# Design review: a minibinder for a rosid retrotransposon Copia-like N-terminal domain-containing protein

Target sequence: MSGGEDLPKKPTAPKDTFSSETDSSTSPFYLHHSDSPGIVLVTQPLTGDNYPSWNRAMTMALEAKNKLGFVDGTINEPTSNSTLFTIWSRCNSMVLSWILNALSKDIANSVVFMKTACNVWINLKDRFSQFNAPWIFEI

Starting binder: VLSPREKQAKADLIDFVRSLIDAQGGSDDPAYRAVYSQAVSRPEALLEEAEEDEDADEEADEEALRRLGELRLEAIQAIVDVIRAD

This is the structural model for those sequences.
């Protein structure tokens, strides 16, 4: 297809979703200067019994930061692109720090060795979303 | 001898701290370099202590991993302290 190559090459380049969008302020890979590992995203740390409210608050906060994709499985760890891996790794570490700061100490210690924010998120869902069903523990 | 989980956990801690410092643009800042230096040396000392335990078992491995995790939380706080001093 030479039509896009002739006259309007620079502005009509195919709209590709590629790594260059990771530099845009609307990109999920963009880190604002206010994105600090010490920020408090939720008022109450996860203690187990409060998983539904904690999950809702944390989800809303991550979505506002445009980082929900790092925990919901839509932004996966790159395997071969060292530049994209570095960018992804900074975001993963930032989100992971926010999640760890949002957990009670005992819960944080049980997941603190996990490499990815997504793995921690899944672990917490598996452990605490099922135990929010009181009928399981009425025996 | 370090278990595969302990080796990976140590590497993950170092990478985690490096990534956070890099995200703050602080790779050349002496205060951030000090945080990074501790993230390298403290896990080494902790794992050497656990390795010296001749009766190491699953409980000892999990305790070492838990203590490594505490170092991750401390590293986060150390980075926050550098930011606030700014």
């Amino acid at each position: 297809m030479s039509g896009g190559e002739d006259l309007p090459k620079k502005p009509t380049a195919p709209k590709d979703t590629f790594s260059s969008e990771t530099d845009s302020s609307t990109s999920p890979f963009y880190l604002h200067h206010s994105d600090s590992p010490g920020i408090v995203l939720v008022t109450q740390p996860l203690t187990g019994d409060n998983y539904p409210s904690w999950n809702r608050a944390m989800t809303m906060a991550l979505e506002a930061k445009n980082k929900l994709g790092f925990v919901d499985g839509t932004i996966n760890e790159p395997t071969s692109n060292s530049t994209l891996f570095t960018i992804w790794s900074r975001c993963n570490s930032m989100v992971l720090s926010w999640i760890l700061n949002a957990l009670s100490k005992d819960i944080a210690n049980s997941v603190v060795f996990m490499k990815t924010a997504c793995n921690v998120w899944i672990n917490l869902k598996d452990r605490f979303s099922q135990f929010n069903a009181p009928w399981i523990f009425e025996i | 001898v370090l278990s595969p989980r302990e080796k990976q956990a140590k590497a993950d801690l170092i990478d985690f701290v490096r990534s956070l410092i890099d995200a703050q643009g602080g790779s050349d800042d002496p205060a951030y370099r000090a945080v990074y230096s501790q993230a390298v040396s403290r896990p080494e000392a902790l794992l050497e202590e656990a390795e010296e335990d001749e009766d190491a078992d699953e409980e000892a491995d999990e305790e070492a991993l838990r203590r490594l995790g505490e170092l991750r939380l401390e590293a986060i706080q150390a980075i926050v302290d550098v930011i606030r001093a700014d």

All structures and binding effects described here are computed predictions, not measurements.

## The target's Ser93 and Val112 surfaces and their margins

In round 1, the L73I substitution is predicted to be roughly neutral for affinity and is not kept. On binder helix 3, Leu73 rests against target Leu100 and Val112, whereas isoleucine keeps only Val112. Reaching Leu100 from here appears dispensable.

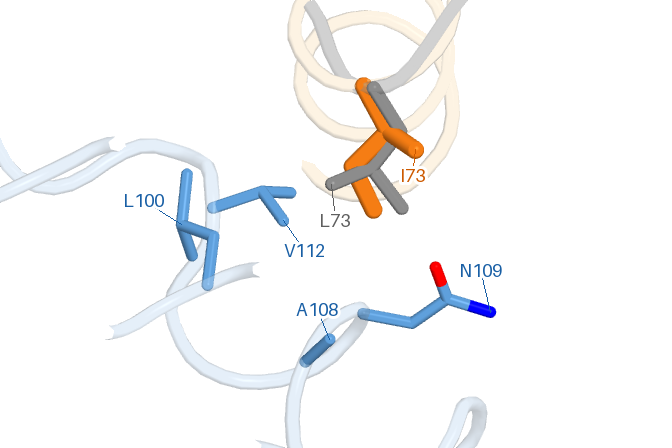
L73I near target Leu100 and Val112, with the old side chain gray, the new one orange and target residues blue. Each close-up shows one of several predicted models, with close polar atoms joined by dashes; the discussion ignores those that don't recur across predictions.

In round 2, the S19N change seems to help predicted binding greatly and is carried forward. Ser19, on binder helix 1, only grazes target Ser89, Arg90 and Ser93. Asparagine lies against Arg90 and Ser93 and hydrogen-bonds to both serines and the Ser89 backbone. Its longer amide probably spans a gap that the hydroxyl cannot.

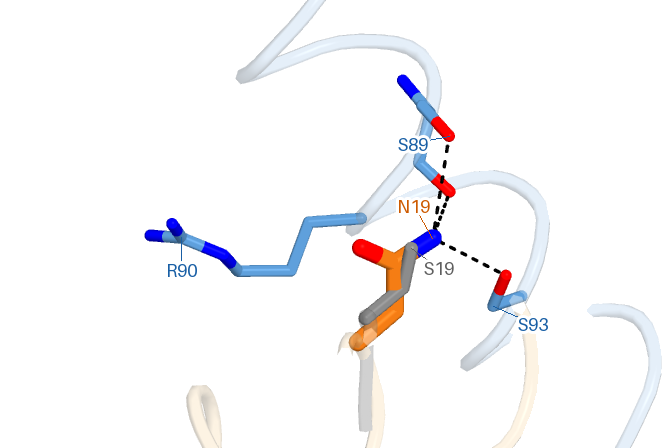
S19N beside target Ser89, Arg90 and Ser93.

Round 3's edit, L20F, is expected to weaken the complex severely and is dropped. Leu20 on binder helix 1 nestles among target Pro37, Ser93, Met94 and Ser97. The variant cannot be placed reliably, so crowding by the rigid ring is only a plausible explanation.

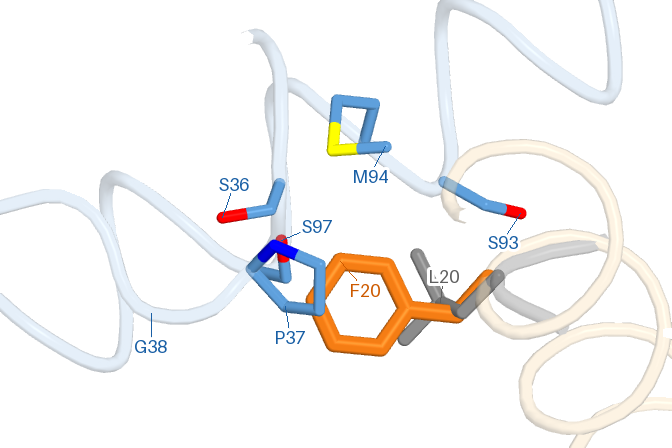
L20F laid onto the earlier pose, near target Pro37, Ser93, Met94 and Ser97.

In round 4, the R5K substitution leaves computed affinity about the same and is set aside. Neither side chain holds a lasting target contact from this early position in binder helix 1, and both are positively charged.

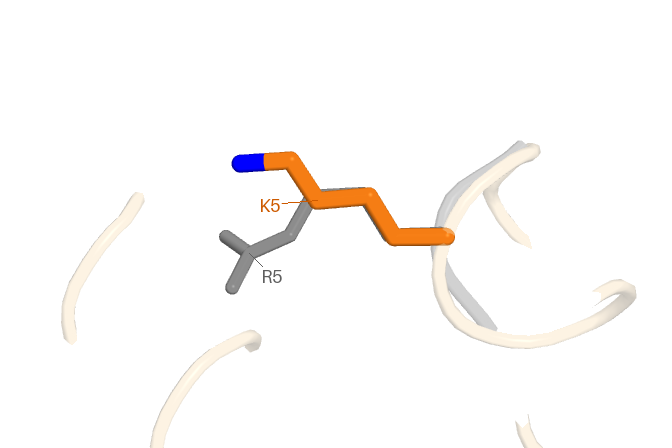
R5K, with no target residue close enough to draw.

In round 5, the R72M change seems to do little to modelled binding, so arginine stays. On binder helix 3, Arg72 hydrogen-bonds to the backbone of target Met114, while methionine leans on target Val112. The nonpolar contact may offset the lost bond.

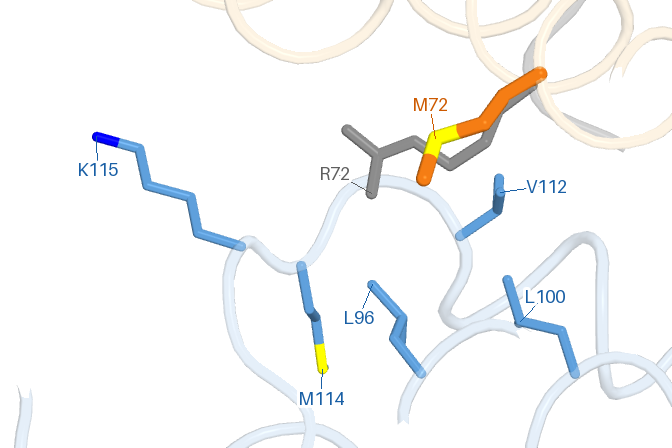
R72M near target Leu100, Val112 and Met114.

Round 6's edit, N19T, is expected to weaken the complex greatly, and the binder keeps Asn19. Threonine still touches target Arg90 and bonds to Ser93, but loses the bonds to Ser89 and the close fit against Ser93. Like serine, it is probably too short for this site.

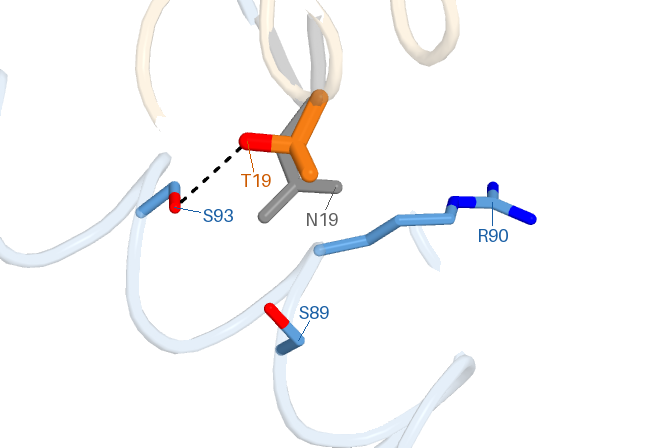
N19T beside target Ser89, Arg90 and Ser93.

In round 7, the A23R substitution sharply reduces predicted affinity and is discarded. Ala23 on binder helix 1 sits against target Arg90. No dependable arrangement emerges for the variant, but a bulky cation beside another arginine could bring both crowding and repulsion.

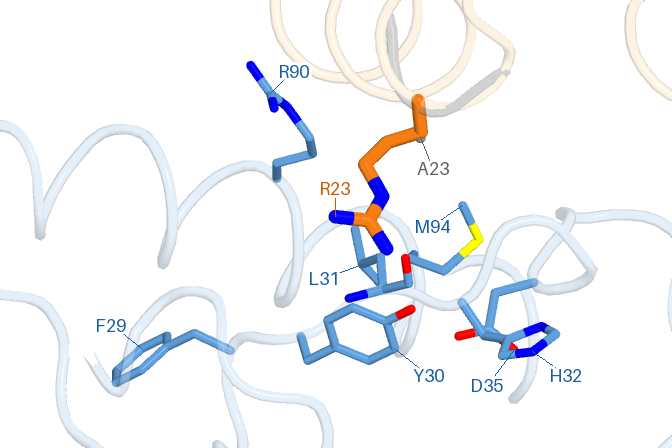
A23R laid onto the earlier pose, near target Leu31, Asp35, Arg90 and Met94.

## Binder helix 1 and the target's Phe113 loop

In round 8, the D12N change seems to help predicted binding, and it joins S19N in the best design so far. Binder Asp12 lies against target Lys115. Asparagine preserves that contact and adds a hydrogen bond to the backbone of target Phe113, plausibly because its amide can donate where a carboxylate cannot.

Elsewhere, binder Arg72 gains a bond to the target's Val111 backbone, and binder Gln24 leaves target Ser36. Binder Asn19 trades its bonds to target Ser89 for simple contact, suggesting that those bonds alone do not explain its value.

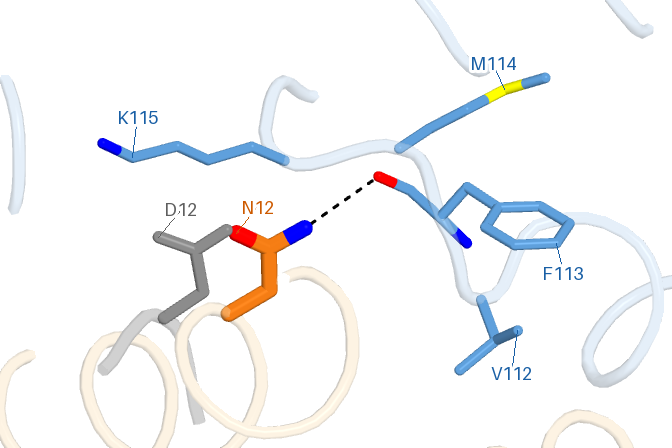
D12N beside target Val112, Phe113, Met114 and Lys115.

Round 9 repeats R5K, which is expected to leave the complex essentially unchanged and is not adopted. Binder Arg5 now rests on target Phe113, which lysine only brushes, so this contact appears to contribute little.

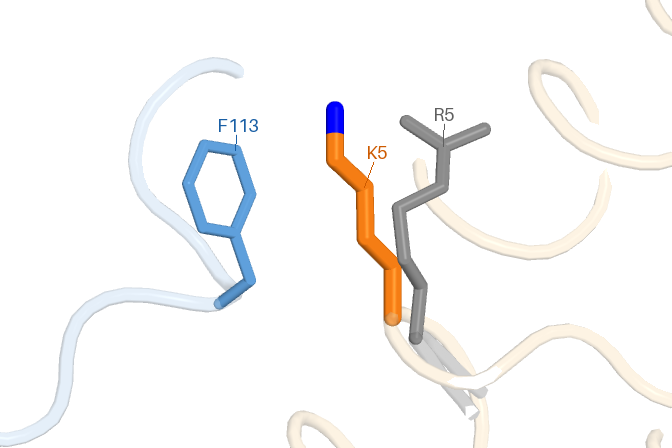
R5K beside target Phe113.

In round 10, the A9S substitution greatly reduces computed affinity and is dropped. Binder Ala9 skims target Val112, and serine skims Phe113 instead. Such faint contacts do not explain the size of the loss, though a hydroxyl may be poorly suited to these nonpolar neighbours.

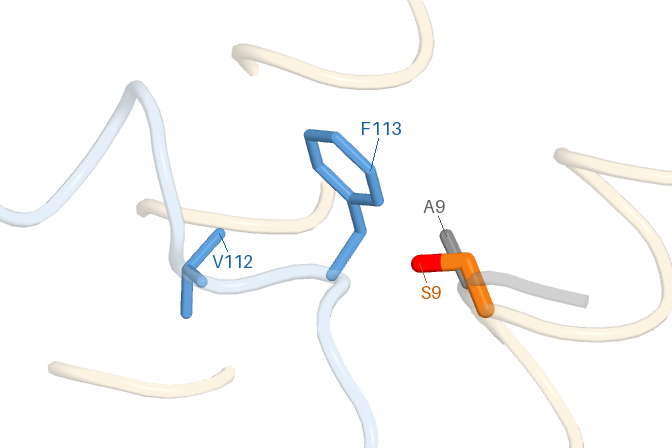
A9S near target Val112 and Phe113.

## Binder helix 3 against target Leu100 and Val112

In round 11, the I76R change seems to hurt modelled binding, so isoleucine stays. Binder Ile76 touches target Pro37, Ser97 and Leu100. Arginine keeps Ser97 and hydrogen-bonds to target Asn101 and the Pro37 backbone, but gives up the nonpolar fit against Pro37 and Leu100. The new bonds probably fail to repay that loss and the cost of partly burying a charge.

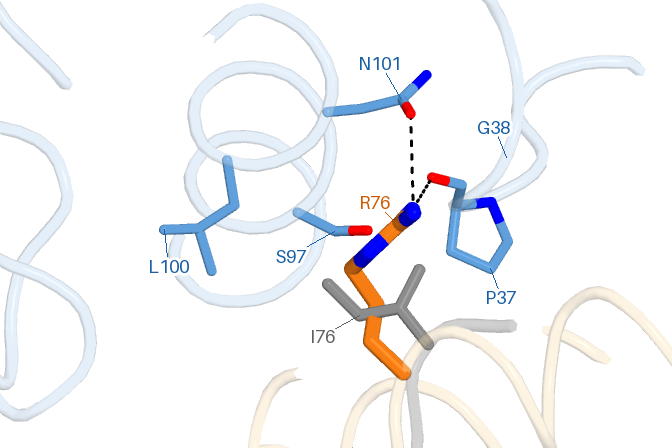
I76R among target Pro37, Ser97, Leu100 and Asn101.

Round 12 repeats R72M, which is now expected to weaken the complex and is not kept. Both side chains contact target Leu100 and Val112, but only arginine bonds to the Val111 backbone. Unlike in round 5, methionine adds no contact of its own in exchange for the lost bond, which may explain the different outcome.

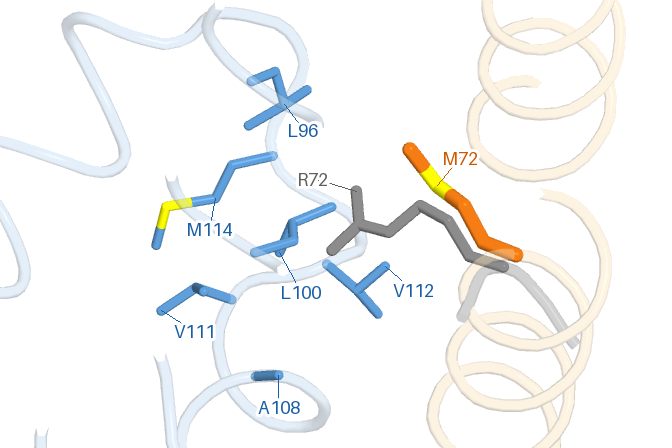
R72M near target Leu100, Val111 and Val112.

In round 13, the G69P substitution steeply reduces predicted affinity and is discarded. Binder Gly69 scarcely meets target Asn109 and Val112, while proline settles against Val112. Proline lacks the backbone NH that a helix needs, so strain in helix 3 likely outweighs the added contact.

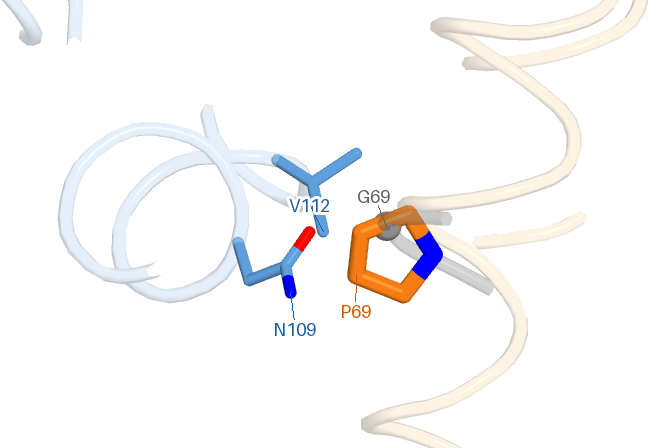
G69P near target Asn109 and Val112.

## Along the target helix from Ser93 to Leu100

In round 14, the F16M change seems to help computed binding and enters the best design so far. Phe16 on binder helix 1 covers target Ser93, Leu96 and Ser97, and methionine extends that coverage to Leu100. A flexible chain may follow this surface better than a flat ring.

Binder Asn12 also gains bonds to the backbone of target Val112 and Met114, and binder Asn19 regains its bond to the target's Ser89 backbone. These shifts may contribute, although binder Asp22, Arg72 and Ile76 give up some contact.

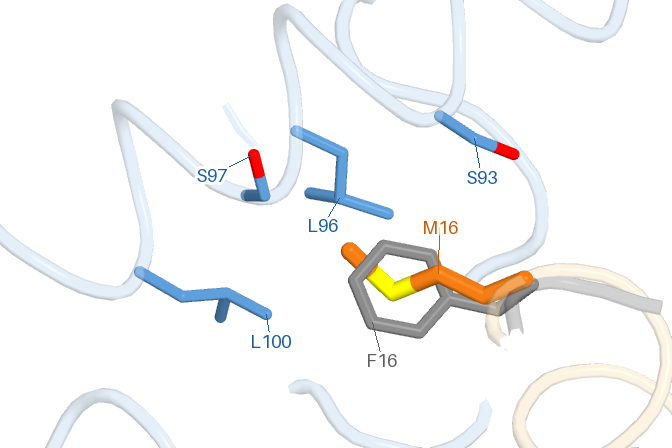
F16M against target Ser93, Leu96, Ser97 and Leu100.

Round 15's edit, D15S, is expected to weaken the complex substantially and is dropped. On binder helix 1, aspartate and serine both merely graze target Ser93. The contacts do not account for this result.

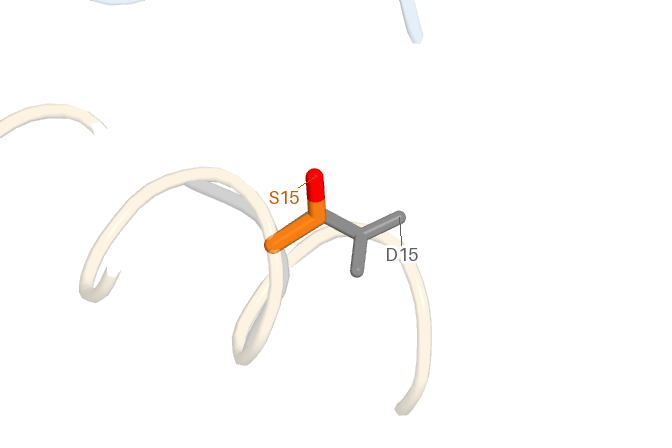
D15S, with no target residue close enough to draw.

In round 16, the R72N substitution greatly reduces predicted affinity, and the binder keeps Arg72. Arginine lies across target Leu100 and Val112, whereas asparagine hardly reaches Leu100. Binder Leu65 also loses target Val112, and the backbone of binder Glu70 loses its bond to target Asn109. Given the milder results with methionine, length probably matters here.

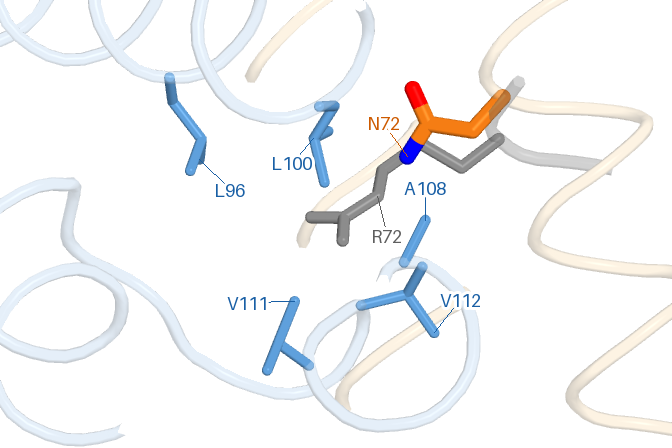
R72N near target Leu100, Val111 and Val112.

## The interface as a whole

The best design overall carries S19N, D12N and F16M. It is predicted to bind far better than the starting design, and its interface is modelled with confidence.

Final binder: VLSPREKQAKANLIDMVRNLIDAQGGSDDPAYRAVYSQAVSRPEALLEEAEEDEDADEEADEEALRRLGELRLEAIQAIVDVIRAD

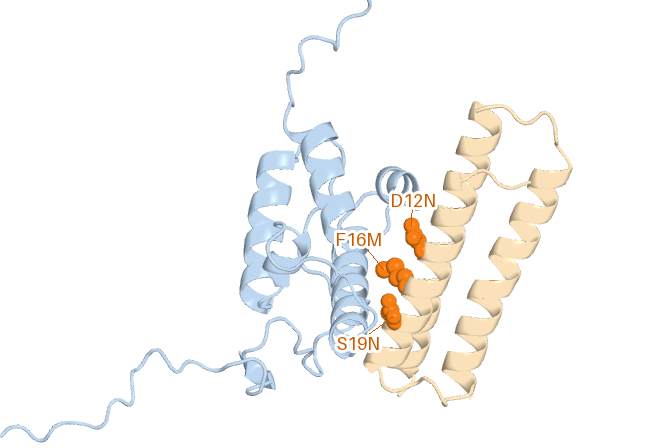
The whole final complex, with the target pale blue, the binder pale orange and the side chains from D12N, F16M and S19N as orange spheres.

On binder helix 1, the predictions favor amides flanking a flexible nonpolar side chain. Asn12 bonds to the backbone of the target's Val112 to Met114 loop, Met16 follows the target helix from Ser93 to Leu100, and Asn19, the source of the largest gain, engages target Ser89 and Ser93. Beside them, binder Leu20 suits the site between target Pro37 and Met94.

On binder helix 3, they favor a long side chain at position 72, preferably arginine, across target Leu100 and Val112, and nonpolar isoleucine over arginine at 76. Binder positions 5 and 73 tolerate the conservative edits tried.

They argue against an aromatic ring at binder position 20, a large cation at 23, short side chains at 19 or 72, and proline at 69. Serine in place of binder Ala9 or Asp15 is also strongly disfavored, so light contact does not make a position safe to edit.